# Nanobody variants against 7,8-dihydroneopterin aldolase

The target was 7,8-dihydroneopterin aldolase from Pseudomonadota.

Target sequence: MSPMDDVVFIDGLRTQALIGVYDFERNGPQPLVFDVEMTMDTRAAGSSDALGDTVDYAVVAQTIEQLCAGSAFALVEALAETIAAHLLRAFPIRTVALRVTKPQAVPAARGVGVRIVRHAA

Starting nanobody, numbered sequentially rather than by an antibody scheme: QWQLVESGGGLVQAGGSLRLSCTASGFTTPLQNMAWYRQTAGNEREWVAFILITGVARYAKSVKGRFTISRDNAKNTVYLQMNSLKPEDTAVYYCATDWEGDDSDTLYPYWGQGTPVTVSS

In silico complex, binder last:
């Protein structure tokens, strides 16, 4: 990890999706929780105080919500890949670390899911 | 004190139409996602449709193509236009919402009292 990489983050973003392989999962939306870390150099925005020089996390959150609502993947891994690829293309970020949690899928667990890290090309 | 009030239910012949409304009041922050569920006697509530604050909507298979969910964010109101009604659409219809800033793990923690819909053959 580069010691010079700054992070813009979203913690605990609550969303919903039609997700999963089982019939009961396909009959209605499930809650999903996202934790997102986006690495970039924030010094330009720190100097300019201009939104155009950083990543607008409100727009990122809305993008994730919309991608979830429009998706019908069986696996959270596939949803995570789609979201990560979209964020890297749409925002000026070097790396995205994305954790997707299904908080209700395994009642005995606090949540189950996947964490991925993807880099810009 | 918050309220979710459904209206527009009633008796209609098969093939007919109804338009349900649900108006939210008394919430201290803007509502986020809104949904319709329905319940028949002896059964769990069944998801019908949801709509995001952005207008993106999804539908249960049993109603897709016949029902349309919409919202007026300025009025904190969600609508369900129900066309080509069938006797199996007979249920109590509930609106539900996710209130921004709520810490609940429940997808839709706030529910109205319901409006009955009866579709006669």

All structures and effects came from computation, and none was measured experimentally.

## CDR2 and CDR3 around target Gln16

Design 1 put leucine in place of Phe50 in the binder's CDR2 and ranked far lower than the starting incumbent. The phenyl ring had rested against target Gln16, Pro29 and Ala69, whereas the variant could not be placed reliably. A smaller, branched side chain probably could not cover that surface as a flat ring did.

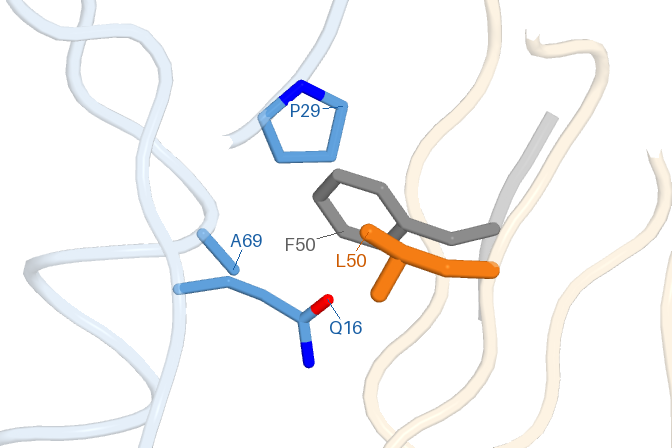
Leucine (new, orange) in place of binder Phe50 (old, gray), with target Gln16, Pro29 and Ala69 in blue. Dashes in these pictures mark polar contacts in a single prediction; the text goes by what most predictions agree on, which may be fewer bonds.

Design 2 carried aspartate in place of Glu100 and isoleucine in place of Leu107, both in CDR3, and was predicted to be harmful. Glu100 had made no steady contact, while Leu107 had packed against target Gln16, Pro29, Gln30 and Pro31. That made position 107 the likelier cause, although no dependable pose was available to show it.

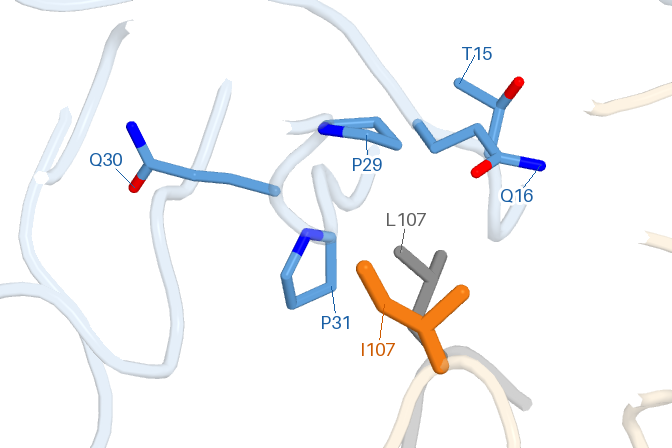
Isoleucine in place of binder Leu107, with target Gln16, Pro29, Gln30 and Pro31.

With isoleucine in place of Leu107 alone, design 3 ranked far lower than the incumbent. Its binding mode was uncertain, but isoleucine branches closer to the backbone than leucine, so the patch around target Pro29 and Pro31 apparently required shape as well as hydrophobicity. The contacts did not explain the milder loss when binder Asp100 was also present.

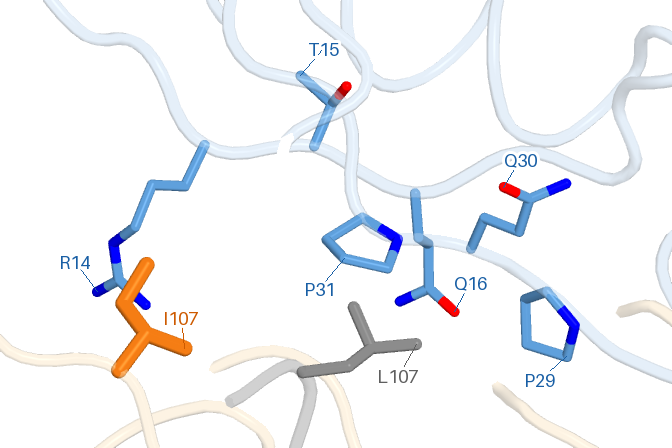
Isoleucine in place of binder Leu107, overlaid on the incumbent's pose near target Gln16 and Pro29 to Pro31.

Design 4 combined tyrosine in place of Phe50 with valine in place of Leu107, and the modelled interaction became much weaker. Both original residues had lain against target Gln16 and Pro29, and no trustworthy arrangement emerged for the new pair. Valine shares isoleucine's early branching and could account for the loss, leaving the tyrosine's own effect unresolved.

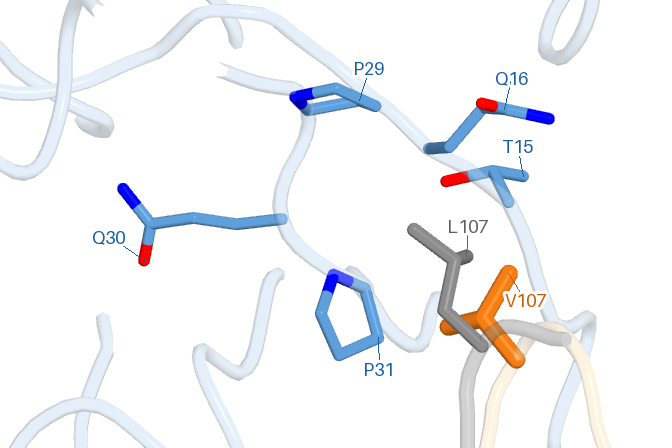
Valine in place of binder Leu107, superimposed on the incumbent's pose beside target Gln16, Pro29 and Pro31.

Phenylalanine in place of Tyr108 in CDR3, design 5, was expected to reduce affinity sharply. The tyrosine had hydrogen-bonded to Gln16, on a target strand, and the variant had no well-defined position on the target. Because only the hydroxyl was removed, that polar contact appeared important.

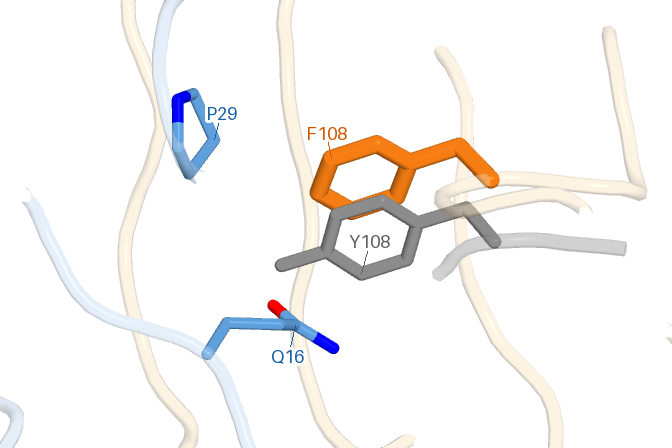
Phenylalanine in place of binder Tyr108, with target Gln16 and Pro29.

Design 6, with threonine in place of Leu52 and isoleucine in place of Leu107, ranked far lower. Leu52 in CDR2 had spanned target Gln16 and the helix bearing Glu65 and Ala69; the new contacts could not be established. The isoleucine had been very harmful alone, so little could be concluded about the threonine.

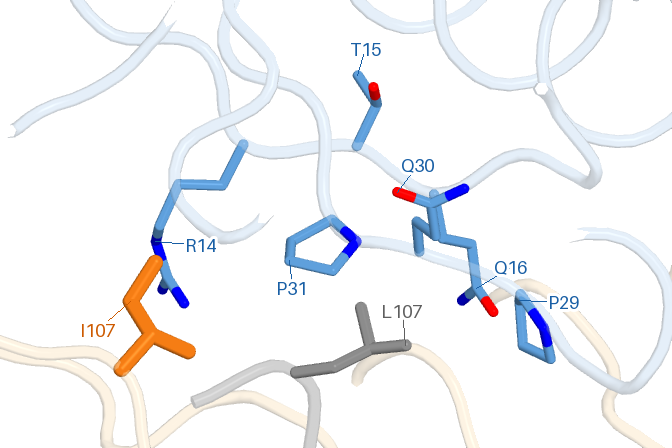
Isoleucine in place of binder Leu107, laid onto the incumbent's pose with target Arg14 to Gln16 and Pro29 to Pro31.

## The target's Arg14 strand and the neighbouring helix

Leucine in place of Phe50 and tyrosine in place of Asp98 made design 7, which was predicted to be very harmful. It gave up both the CDR2 ring and a CDR3 salt bridge to target Arg14, and yielded no reliable complex. The leucine had already caused a large loss by itself, obscuring any effect at position 98.

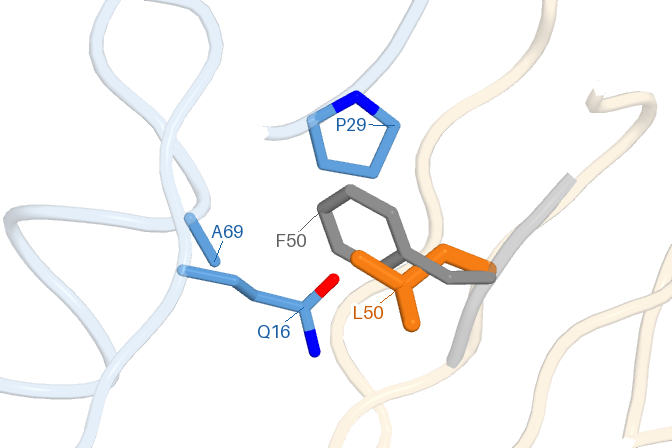
Leucine in place of binder Phe50, overlaid on the incumbent's pose with target Gln16, Pro29 and Ala69.

In design 8, leucine in place of Phe50 and threonine in place of Leu107 made the modelled interaction far weaker. The packing around target Gln16 and Pro29 gave way to an uncertain pose. Short, polar threonine was presumably a poor cover for the target's prolines, though its share was not isolated.

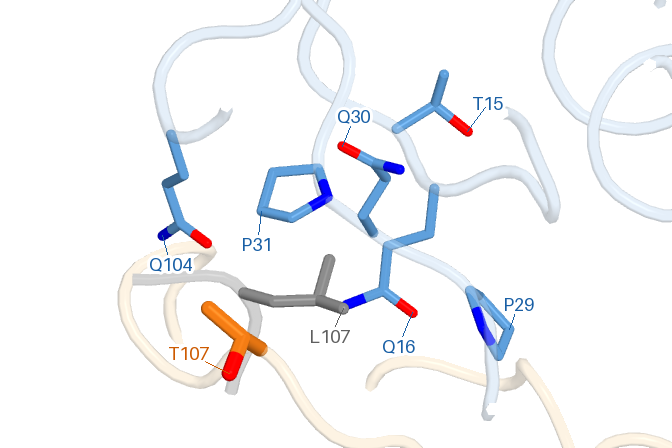
Threonine in place of binder Leu107, with target Gln16, Pro29, Pro31 and Gln104.

Design 9 had glutamate in place of Asp98 and ranked far lower. Glutamate kept the charge that had paired with target Arg14, yet the binder could no longer be positioned with confidence. Charge alone was evidently insufficient, and the longer side chain may have lacked room.

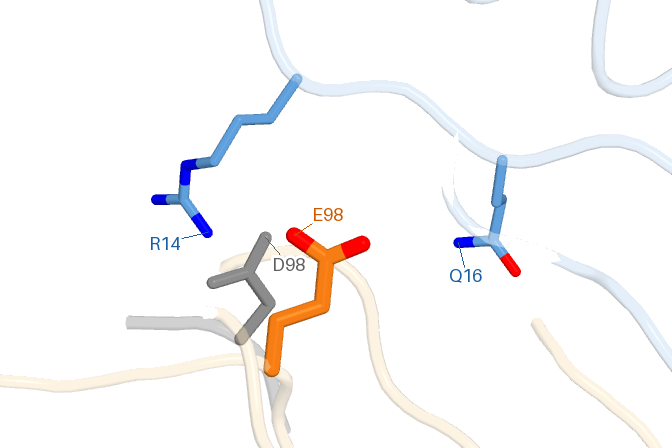
Glutamate in place of binder Asp98, superimposed on the incumbent's pose near target Arg14 and Gln16.

Design 10 introduced glutamine in place of Leu52 and serine in place of Asp105, and was expected to reduce affinity greatly. Leu52 had packed on target Gln16, Glu65 and Ala69, while Asp105 in CDR3 had hydrogen-bonded through its backbone to target Gln104. No credible pose remained. Since serine could in principle keep a backbone bond, lost hydrophobic packing was a plausible but unproven cause.

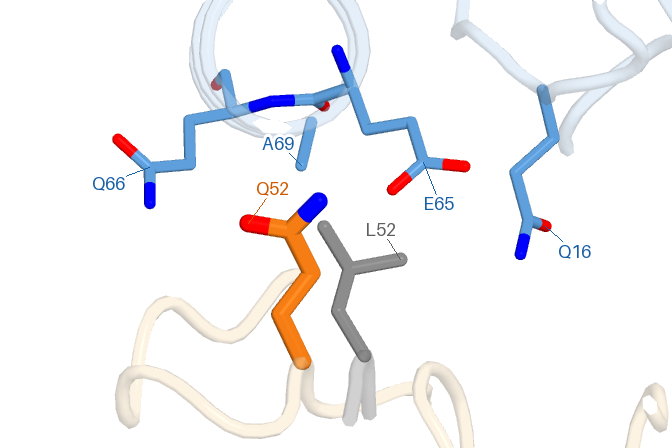
Glutamine in place of binder Leu52, with target Gln16, Glu65, Gln66 and Ala69.

Design 11, with serine in place of Thr54 and glycine in place of Asp98, ranked far higher and became the incumbent. In CDR2, Thr54 had leaned on target Gln62, whereas Ser54 only grazed target Gln66. Gly98 gave up the salt bridge to target Arg14 and made no lasting contact, while binder Asp105 gained packing on target Pro103. Smaller side chains may have let the loops settle better, but the contacts hardly explained so large a gain, and neither replacement could be credited alone.

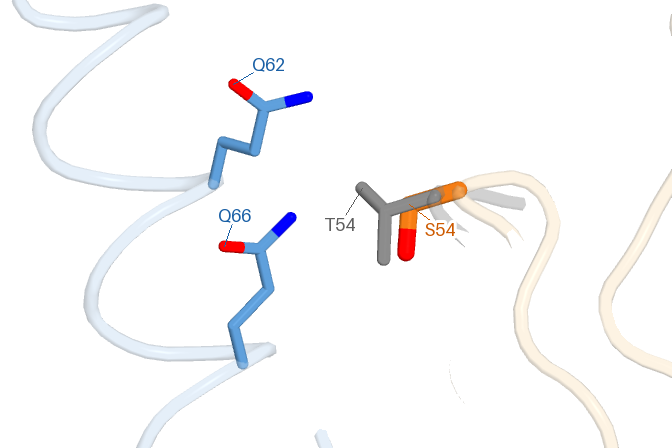
Serine in place of binder Thr54, with target Gln62 and Gln66.

## The CDR2 flank and the patch around target Pro29

Serine in place of Tyr108, design 12, was predicted to be very harmful relative to the new incumbent. Tyr108 had both packed against and hydrogen-bonded to target Gln16, and the variant's placement was unreliable. Together with design 5, this suggested a need for both the hydroxyl and the ring that held it within reach.

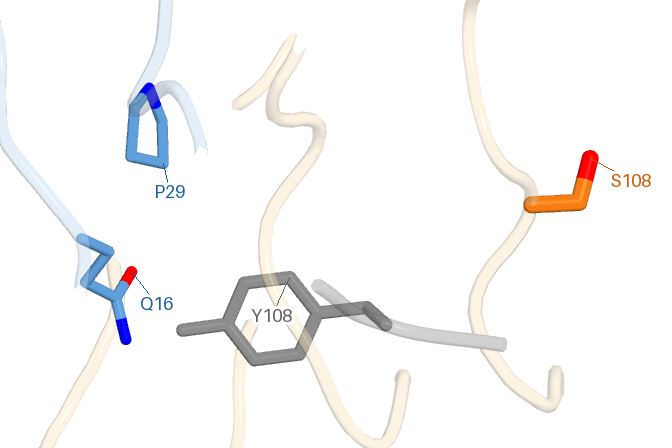
Serine in place of binder Tyr108, laid onto the incumbent's pose with target Gln16 and Pro29.

Design 13 put serine in place of Arg58 in CDR2, was expected to enhance affinity, and became the incumbent. The arginine had touched target Leu18 and hydrogen-bonded to the backbone of target Ala69 and Ser71. Serine kept the Ala69 bond and packed on that residue. Nearby, binder Ser54 gained a hydrogen bond to target Glu65 and binder Val56 packed against the same glutamate, although binder Leu52 lost contact with target Ala69. The shorter side chain probably let CDR2 sit more favorably along the helix.

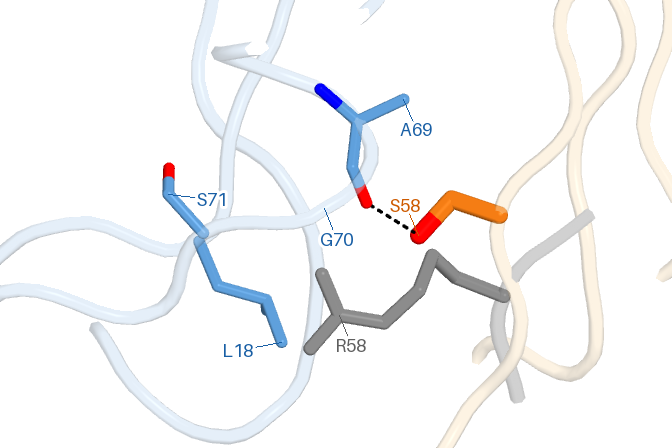
Serine in place of binder Arg58, with target Leu18, Ala69, Gly70 and Ser71.

With serine in place of Leu107 in design 14, the modelled interaction became much weaker. Leucine's packing across target Gln16 and Pro29 to Pro31 shrank to glancing contacts with target Pro31 and Gln104, and binder Asp105 stopped packing on the latter. Serine was apparently too small and polar to fill the site.

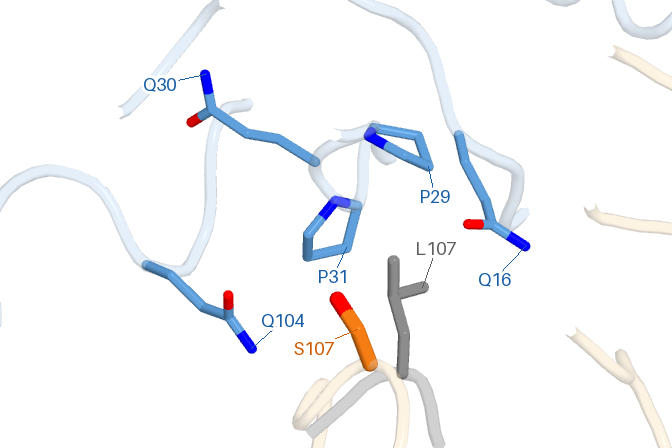
Serine in place of binder Leu107, with target Gln16, Pro29 to Pro31 and Gln104.

Design 15 carried aspartate in place of Asn33 in CDR1 and tyrosine in place of Leu107, and ranked lower. Position 33 only brushed target Gln16 in either form. Tyr107 still packed on target Gln16 and Pro31 but missed Pro29 and Gln30, and binder Asp105 lost its packing on target Gln104. A poorly fitting ring was the likelier explanation, although the added charge could have contributed.

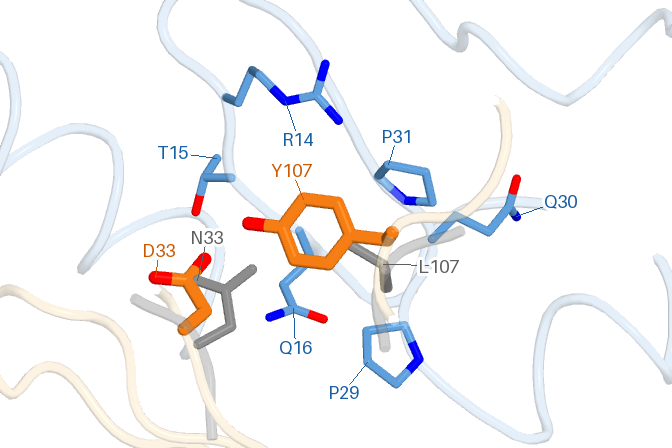
Tyrosine in place of binder Leu107 and aspartate in place of binder Asn33, with target Arg14 to Gln16 and Pro29 to Pro31.

Tyrosine in place of Ser54 and leucine in place of Val56, design 16, were together predicted to be harmless but no help, and were not retained. Tyr54 traded the hydrogen bond to target Glu65 for packing on Gln62 and Gln66, while position 56 shifted from target Glu65 and Gln66 to Gln66 and Ala69. Binder Asn33 gained a hydrogen bond to target Glu65, and binder Leu52 gained packing on target Gln66 and Ala69, but binder Ser58 lost its hold on that alanine. The gains and losses seemed to cancel.

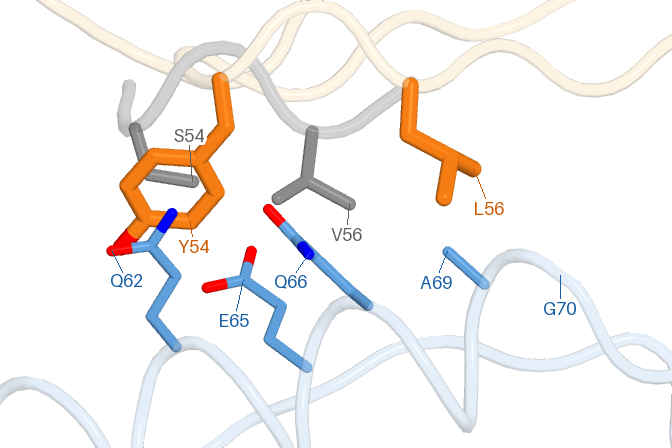
Tyrosine in place of binder Ser54 and leucine in place of binder Val56, with target Gln62, Glu65, Gln66 and Ala69.

Design 17 had tyrosine in place of Phe50, which was predicted to be helpful and was kept. The ring preserved the packing on target Gln16, Pro29 and Ala69, and the side chain added a hydrogen bond to the Gln16 backbone, the probable source of the gain. This also pointed to valine as the liability in design 4, although the background had since changed.

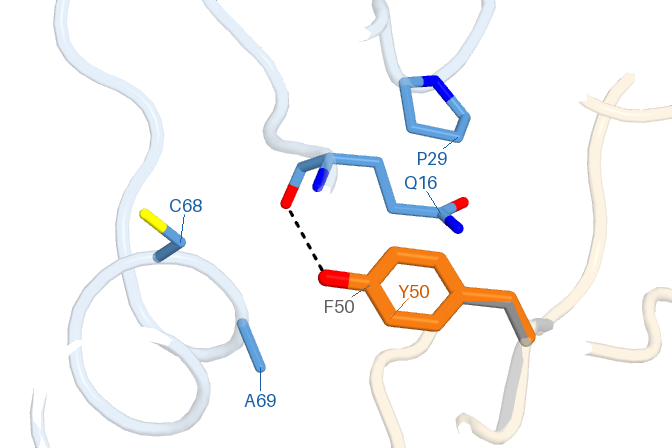
Tyrosine in place of binder Phe50, with target Gln16, Pro29, Cys68 and Ala69.

## The whole interface

Design 17 was the best overall, ranking far higher than the start with a confidently modelled interface. It carried Tyr50, Ser54, Ser58 and Gly98.

Final sequence: QWQLVESGGGLVQAGGSLRLSCTASGFTTPLQNMAWYRQTAGNEREWVAYILISGVASYAKSVKGRFTISRDNAKNTVYLQMNSLKPEDTAVYYCATGWEGDDSDTLYPYWGQGTPVTVSS

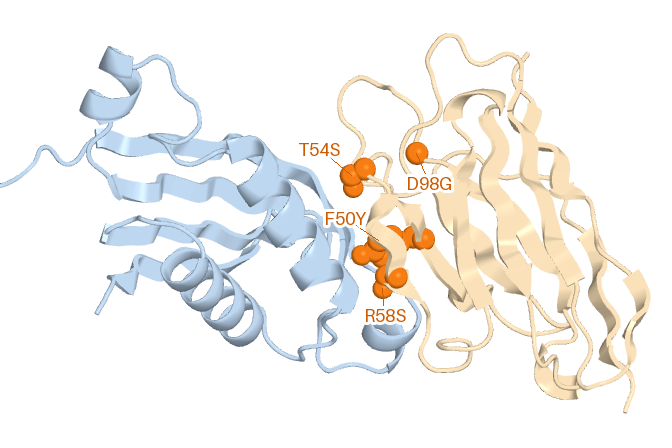
The final complex, with the target pale blue, the binder pale orange and the side chains that differ from the start as orange spheres.

The predictions favored a binder that closely surrounded target Gln16 and Pro29. That meant an aromatic ring at binder position 50, preferably tyrosine, together with leucine at 107 and tyrosine at 108. Framework Trp47, never varied, covered target Leu18, Gly28 and Pro29. Binder Leu52 packed on target Gln16 and Glu65, and binder Asp105 held the target's Pro103–Gln104 loop, though neither was tested alone.

Along the target helix, the predictions favored serine at binder position 58 and accepted either serine with valine or tyrosine with leucine at 54 and 56. Glycine at 98, introduced with Ser54, was preferred despite the loss of a salt bridge. The replacements to avoid were those that removed the ring at 50, reshaped or shortened Leu107, removed the ring or hydroxyl at 108, or lengthened the acid at 98, however conservative they appeared.